# Fitting a minibinder to a bacterial Fic family protein

The binder covers a mostly helical surface of its target, a bacterial Fic family protein. A strip of tryptophan, isoleucine, leucine and valine side chains runs across this surface, bordered by loops and charged residues. The 65-residue minibinder lays its long first helix along the strip, while its other two helices meet a neighbouring loop. All structures and outcomes here are computed, so experiments might show different effects on binding.

Target sequence: MALDATVNFNSPLTHERLFGWHNCLFPTGWSGPTKIDVARYRSGDMKVISGMFGREKVHYVAPAPERIDKEMNRFLDWFNSDVHNGYVKSAIAHLWFVCIHPFDDGSGRIGRAIADMALSQAEDSKMRFFSISHQINKDKKQYYDILEKTQKGDCEITKWIIWYLDCLLRSVEQSDETLSKVLNKAIF

Starting binder: NDDDDPNSIGGRIKRALKSSLPDVAKILLKLIPKLKKKGRSGPKDVAKLAGMTLEEAVEYLAKTY

Predicted starting complex, target first:
């Protein structure tokens, strides 16, 4: 999944490509103890919850299943269009995909792969590539806090983009260190 | 039509982005020196906006997104 997103970043993002990525995440058809729809969009409603055990609350309701194809078609048309390949595109693409939340499970991980794909497009090179997916996972508490605020509609998209671009800068710093370590090991 | 649906995800995000462009432009212009210092001069969000005034950056982003 992540390698396909970064290496084949110039190929169109398609429903079939996303289904292939989803199949790689859940090859058995199970997410832990829960059976899920794999390699296809969810057939059930999706409510995103947050909060402590015993005090959980729904902070966002994703589109009804019958709307997913329409929402995904619009997203893919935008993502594959002649839109400016830059860092802002990556921020918008990630938020848009996770707000659609089209899979039973794994939409967050696939959304991070989409973010990295857009960054590979922006960089037009894999030699100085960094992983926003890795940095988001490293900073996941902050990520969920800002994502929740944005999805509730009380938070302007501005704060999302600010956080995302700061996260990008942190990922650039981390990527330089990781790449140096990998290259040193490959030499020796 | 998804463009006519005020509740579509894409429609909501695009409207929010248009109202956010001045602040997005401010943040990008602030981050450009830091990104260039880390060797990230190639991306269009850096290369095109470098040296722009705030007003120029807002116009560029509005045409782009």
């Amino acid at each position: 999944m992540a390698l396909d997103a970064t290496v084949n970043f110039n190929s169109p993002l398609t429903h079939e490509r996303l289904f292939g990525w989803h199949n790689c995440l859940f090859p058995t058809g199970w997410s832990g103890p829960t059976k899920i729809d794999v390699a296809r969009y969810r057939s059930g409603d999706m409510k995103v919850i947050s909060g402590m055990f015993g005090r959980e609350k729904v902070h966002y309701v994703a589109p009804a299943p019958e709307r997913i194809d329409k929402e995904m078609n619009r997203f893919l048309d935008w993502f594959n269009s002649d839109v400016h390949n830059g860092y802002v595109k990556s921020a918008i693409a990630h938020l848009w995909f996770v707000c659609i939340h089209p899979f039973d499970d794994g939409s967050g991980r696939i959304g991070r792969a989409i973010a990295d794909m857009a960054l590979s497009q922006a960089e037009d090179s894999k030699m100085r590539f960094f992983s926003i997916s890795h940095q988001i996972n490293k900073d996941k508490k902050q990520y969920y806090d800002i994502l929740e605020k944005t999805q509730k509609g009380d938070c302007e998209i501005t704060k999302w983009i600010i956080w995302y671009l700061d996260c990008l800068l942190r990922s650039v710093e981390q990527s330089d260190e990781t790449l140096s370590k990998v290259l040193n090991k490959a030499i020796f | 039509n998804d463009d006519d649906d005020p509740n579509s995800i894409g429609g909501r995000i695009k409207r929010a982005l248009k109202s956010s462009l001045p602040d997005v432009a401010k943040i990008l212009l602030k981050l450009i020196p830091k990104l260039k210092k880390k060797g990230r001069s190639g991306p269009k969000d850096v290369a095109k906006l470098a040296g722009m005034t705030l007003e120029e950056a807002v116009e560029y982003l509005a045409k782009t997104y």

Each round makes changes to the parent, the best binder so far, and is judged against it. The parent is replaced only when a variant ranks better.

## Round 1

With serine in place of Asp5, leucine in place of Ser8 and glutamate in place of Leu28, the binder scores below the starting design. Positions 5 and 8 have little contact with the target in either form. Leu28, in the first helix, rests against target Val88 and Leu165. Glutamate gives up Leu165 and hydrogen-bonds to target His84 and the Val88 backbone. Those bonds may not repay the cost of putting a charge among nonpolar groups.

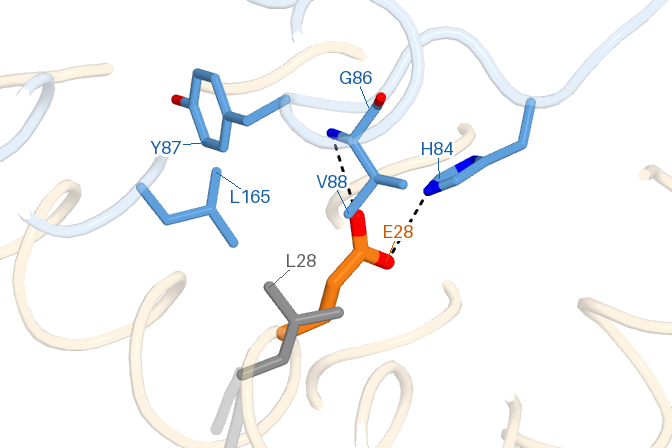
Glutamate (orange) in place of Leu28 (gray), with target His84, Val88 and Leu165 (blue). In every panel, a dashed line is a polar contact in that particular model; the text follows the consensus of the predictions, so the two can differ.

## Round 2

Isoleucine in place of Arg40 ranks far worse. From the loop after the first helix, the arginine forms salt bridges with target Glu123 and Asp176, hydrogen-bonds to the Arg128 backbone and lies against Phe130 and Val172. The variant cannot be placed reliably on the target, so its contacts are unknown, but a short hydrocarbon side chain could supply none of those polar interactions.

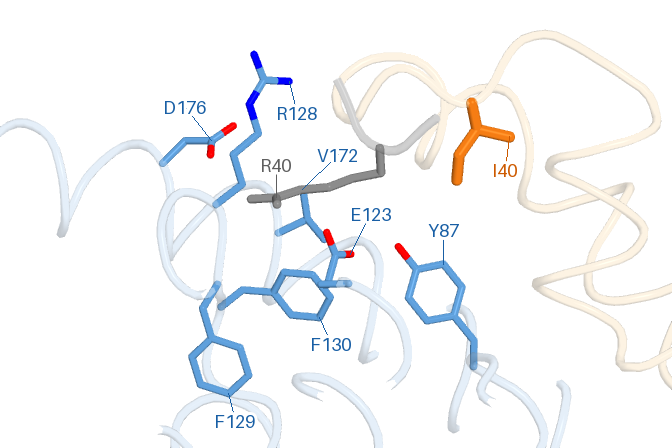
Isoleucine in place of Arg40, overlaid on the parent's pose, with target Glu123, Phe130, Val172 and Asp176.

## Round 3

Alanine in place of Lys38 is predicted to be advantageous. Near the end of the first helix, the lysine leans on target Val172, whereas alanine only grazes Val172 and Asp176. Nearby, binder Leu35 gains contact with target Leu169. A small, nonpolar, helix-favoring residue may let this end settle more comfortably. The Ala38 design becomes the parent.

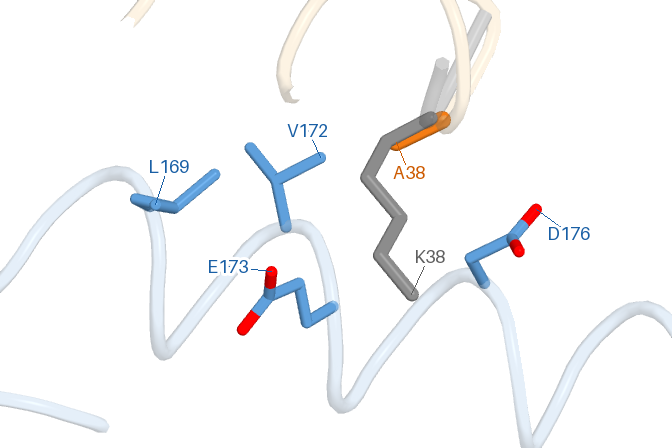
Alanine in place of Lys38, with target Leu169, Val172 and Asp176.

## Round 4

Tyrosine in place of Arg40 makes a poorer predicted binder. The ring preserves contact with target Phe130 and Val172 and adds Phe129, but the salt bridge to Glu123 disappears. Together with the isoleucine result, this suggests that packing cannot substitute for the arginine's charge.

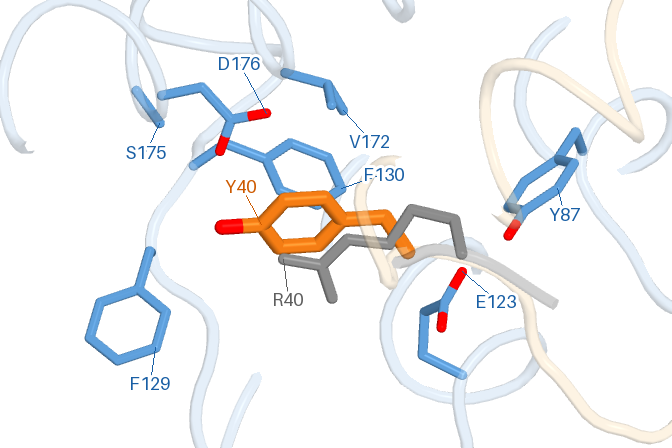
Tyrosine in place of Arg40, with target Glu123, Phe129, Phe130 and Val172.

## Round 5

Alanine in place of Gly10, phenylalanine in place of Ile27 and tyrosine in place of Asp45 are together predicted to be tolerated, ranking about level with the parent. In the first helix, Ala10 meets target Arg74 and Trp96, and Phe27 reaches beyond target Ile162 to Leu165 and Asp166. In the second, Tyr45 lacks the aspartate's hydrogen bonds to the target backbone at Tyr87 and Val88. Gains and losses may cancel, and the changes are not kept.

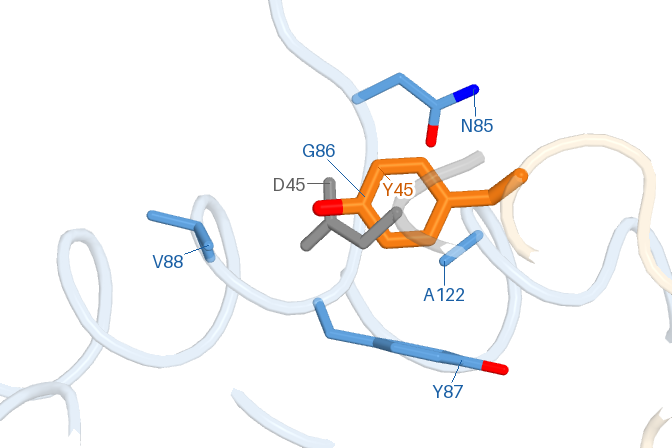
Tyrosine in place of Asp45, with the parent overlaid on the new pose beside target Gly86, Tyr87 and Val88.

## Round 6

A variant with proline in place of Asn7, arginine in place of Ala38 and glutamine in place of Arg40 scores far below the parent. Positions 7 and 38 remain at the fringe of the interface. Neutral Gln40 loses the salt bridge to target Glu123 as well as the packing against Phe130 and Val172. That loss is a plausible cause, though the other changes may contribute.

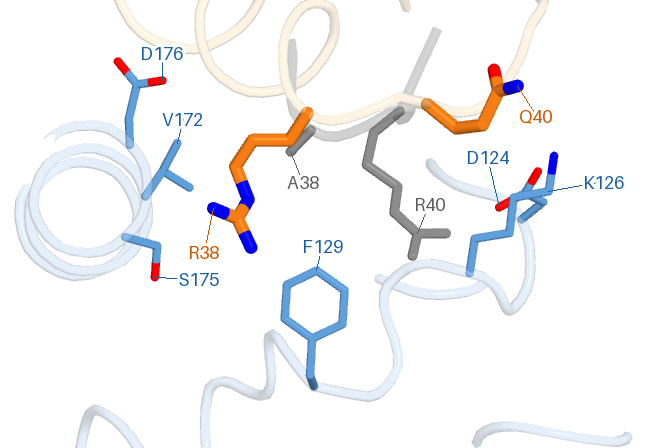
Glutamine in place of Arg40 and arginine in place of Ala38, with the parent overlaid on the new pose near target Phe129, Val172 and Asp176.

## Round 7

Given leucine in place of Arg12, isoleucine in place of Leu17 and phenylalanine in place of Tyr65, the design is predicted to bind more weakly. The first helix loses Arg12's salt bridge to target Asp154, while Ile17 touches target Ile92 and Ile157 just as leucine does. At the binder's C-terminus, Phe65 sits against target Val88 and Ile92 but lacks the tyrosine's hydrogen bonds to the Asn85 and Lys89 backbone. The separate effects cannot be untangled here.

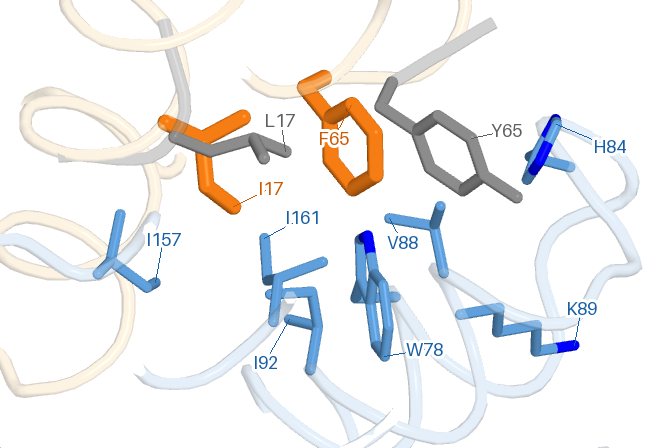
Phenylalanine in place of Tyr65 and isoleucine in place of Leu17, with target Val88, Lys89, Ile92 and Ile157.

## Round 8

Combining glutamate in place of Asp2, methionine in place of Leu17 and aspartate in place of Ser20 ranks worse. Position 2 exchanges contact with target Arg74 for a salt bridge to Lys70, and Met17 keeps target Ile92 but loses Ile157. Asp20, midway along the first helix, adds hydrogen bonds to the target backbone at Ile157 and Thr158, yet brings its negative charge close to Glu156. Repulsion and reduced packing may outweigh the new bonds.

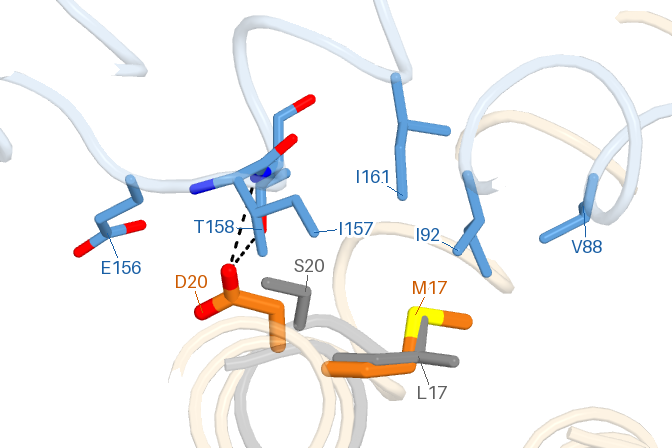
Aspartate in place of Ser20 and methionine in place of Leu17, with target Ile92, Glu156, Ile157 and Thr158.

## Round 9

Serine in place of Ala38 is predicted to be damaging. Its hydroxyl gains a hydrogen bond to target Asp176, but binder Leu35 parts from target Leu169, and binder Val46 from target Tyr87. Serine favors helices less than alanine does, and the bond probably offers too little to offset the disturbed packing.

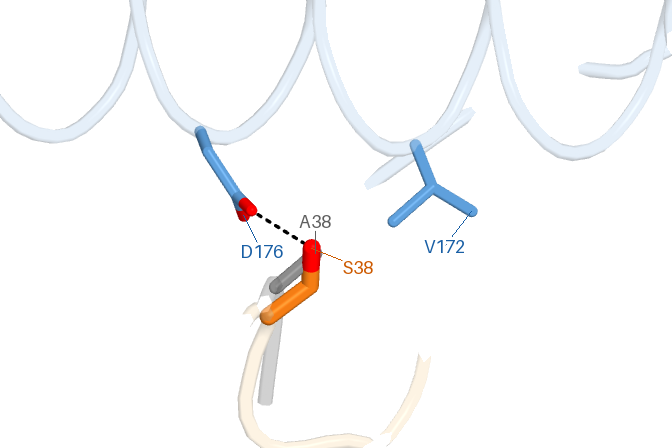
Serine in place of Ala38, with target Val172 and Asp176.

## Round 10

Phenylalanine in place of Ser8, arginine in place of Pro43 and arginine in place of Tyr65 yield a poorer predicted binder. All three lie outside the helices. Phe8 adds contact with target Glu71, and Arg43 trades the proline's packing against target Tyr87 and Ala122 for a salt bridge to Glu123. Arg65 abandons the tyrosine's site and merely brushes target Ser81 and Val83. The new charge pair apparently cannot make up for what is lost.

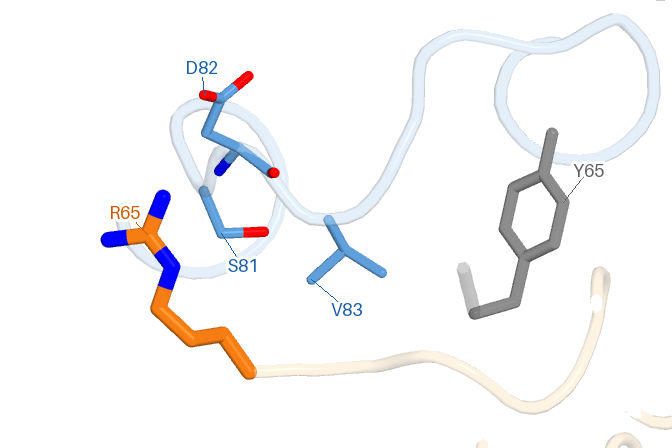
Arginine in place of Tyr65, with the parent overlaid on the new pose near target Ser81, Asp82 and Val83.

## Round 11

On its own, asparagine in place of Tyr65 scores below the parent. It still touches target Val88, but loses the packing against Lys89 and the hydrogen bonds to the Asn85 and Lys89 backbone. A small polar side chain seems unable to fill the space that a ring occupies here.

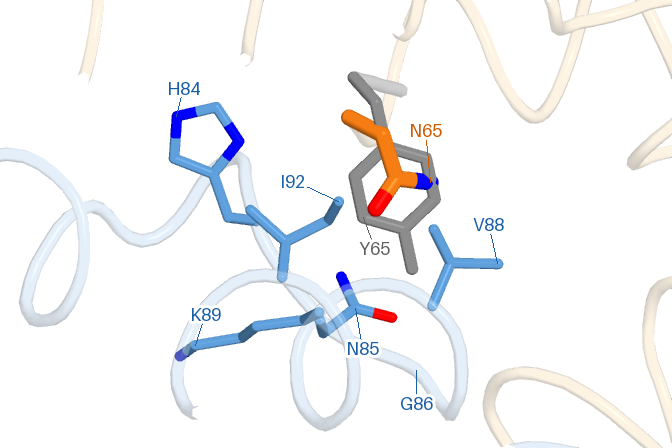
Asparagine in place of Tyr65, with target Asn85, Val88 and Lys89.

## Round 12

With methionine in place of Ser20, methionine in place of Ile27 and phenylalanine in place of Leu28, the variant is predicted to bind more weakly. Met20 forfeits the serine's hydrogen bond to target Thr158, Met27 stays on target Ile162, and Phe28 adds target Tyr87. Meanwhile, binder Leu17 loses target Ile92 and Ile157, suggesting that the added bulk alters how the long helix sits.

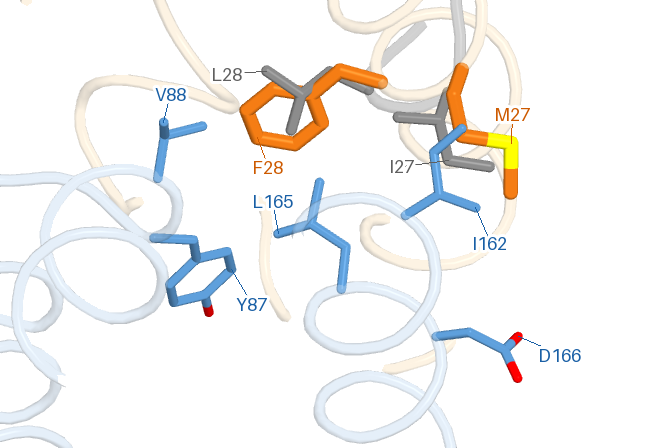
Phenylalanine in place of Leu28 and methionine in place of Ile27, with target Tyr87, Val88, Ile162 and Leu165.

## Round 13

Histidine in place of Ala16, leucine in place of Lys34 and tryptophan in place of Tyr65 together rank worse. In the first helix, His16 swaps the alanine's packing against target Cys155 and Ile157 for contact with Glu156 and hydrogen bonds to Asp154, while Leu34 retains target Leu169. Trp65 spreads onto target Trp78, His84 and Ile92 but drops the tyrosine's hydrogen bonds. These mixed effects point to no single cause.

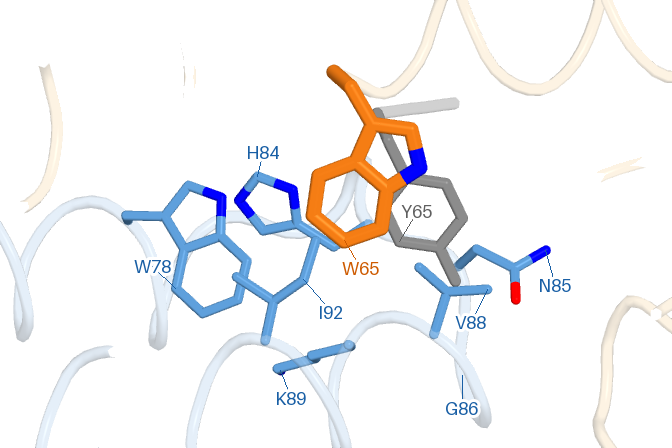
Tryptophan in place of Tyr65, with target Trp78, His84, Val88, Lys89 and Ile92.

## Round 14

Asparagine in place of Asp45 is predicted to be damaging. The aspartate nestles against target Gly86, Tyr87 and Val88, hydrogen-bonding to the backbone where a target helix begins. Asparagine touches only target Asn85. Exposed backbone NH groups at the start of a helix suit a negative charge, which may explain why neither asparagine nor the earlier tyrosine keeps these bonds.

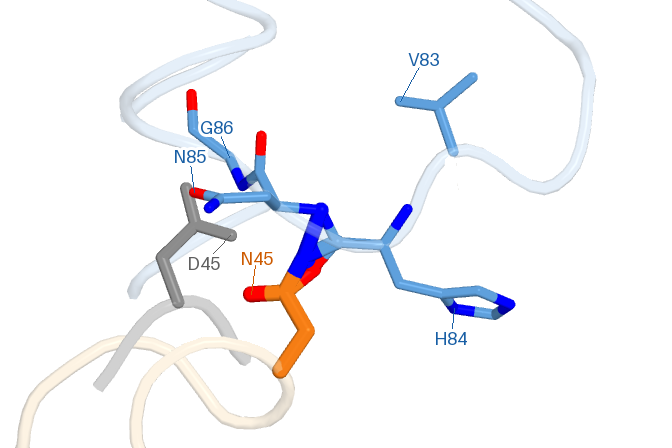
Asparagine in place of Asp45, with the parent overlaid on the new pose near target His84, Asn85 and Gly86.

## Round 15

With serine in place of Ala16, phenylalanine in place of Leu17 and phenylalanine in place of Tyr65, the design is predicted to bind more tightly. Ser16 hydrogen-bonds to target Glu156 and the Ile157 backbone. Phe17 keeps target Ile92 and Ile157 and extends to Val88 and Ile161. Phe65 leaves the tyrosine's backbone partners for target Trp78, Ile92 and Trp96.

The two rings may fill this hydrophobic patch jointly. Phe65 also appears in the poorer variant of round 7, so the credit belongs to the combination. All three changes join Ala38 in the new parent.

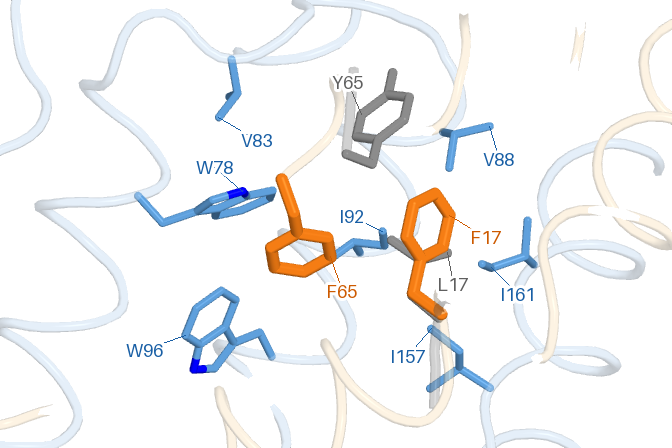
Phenylalanine in place of both Tyr65 and Leu17, with target Trp78, Val88, Ile92, Trp96, Ile157 and Ile161.

## Round 16

Valine in place of Leu35 scores far below the new parent. Late in the first helix, leucine reaches target Leu169 and Val172, whereas valine only skims Tyr87 and Leu169. Binder Arg40 also loses its salt bridge to target Glu123. Valine is shorter and less suited to a helix, so it may unsettle both this packing and the adjoining loop.

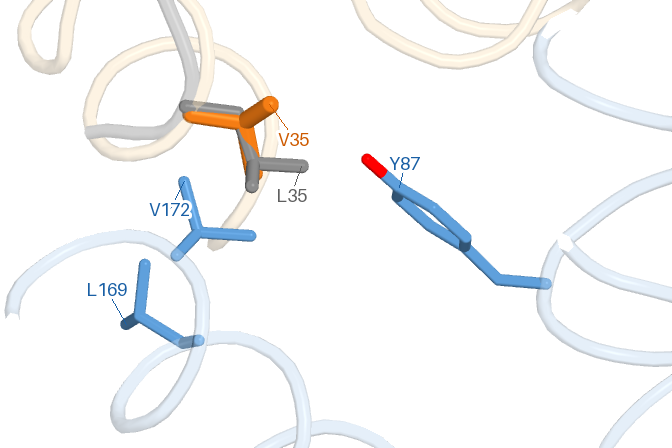
Valine in place of Leu35, with target Tyr87, Leu169 and Val172.

## Round 17

Alanine in place of Ser20, tryptophan in place of Tyr60 and phenylalanine in place of Leu61 make a much poorer predicted binder. Ala20 still touches target Thr158 but no longer hydrogen-bonds to its side chain or backbone. In the third helix, Trp60 likewise keeps contact with target His84 without the hydrogen bond, and Phe61 settles against target Val88. The missing bonds are a likely cost, although no change is tested alone.

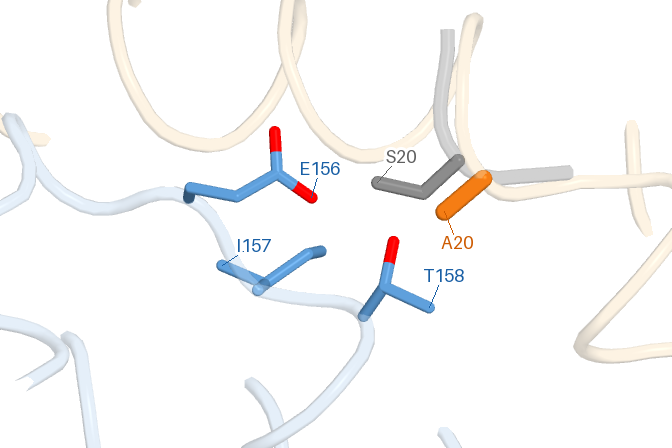
Alanine in place of Ser20, with target Glu156, Ile157 and Thr158.

## What this target wants from a binder

The best design comes from round 15 and ranks far better than the start. It carries serine in place of Ala16, phenylalanine in place of Leu17, alanine in place of Lys38 and phenylalanine in place of Tyr65.

Final binder: NDDDDPNSIGGRIKRSFKSSLPDVAKILLKLIPKLKKAGRSGPKDVAKLAGMTLEEAVEYLAKTF

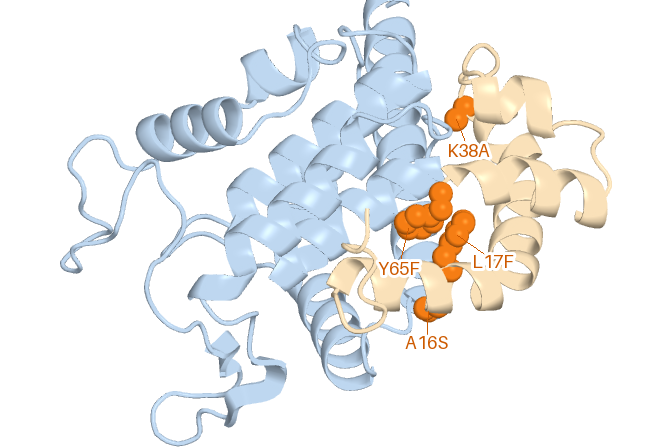
The final complex, with the target pale blue, the binder pale orange and side chains that differ from the start as orange spheres.

The predictions favor a continuous hydrophobic face on the binder's first helix. Ile9, Ile13, Phe17, Val24, Ile27, Leu28, Leu31 and Leu35 cover the target strip from Trp96 to Val172, and position 35 appears to need leucine's reach. Phenylalanines at binder positions 17 and 65 are favored around target Ile92, as a set with Ser16. At binder position 38, alanine fares best of the residues tried.

Around that core, the predictions favor specific polar partners. Single changes support binder Arg40 beside target Glu123, and binder Asp45 at the backbone of target Tyr87. Combined changes give less direct support for binder Arg12, Ser20 and Tyr60, which pair with target Asp154, Thr158 and His84 respectively.

The predictions argue against neutralizing binder positions 40 or 45, shortening Leu35, or putting a small polar residue at 65. More tentatively, they disfavor a charge at binder position 28, and an acid or a residue without a hydroxyl at 20. An added hydrogen bond or salt bridge seldom appears worthwhile when it costs packing along the hydrophobic strip.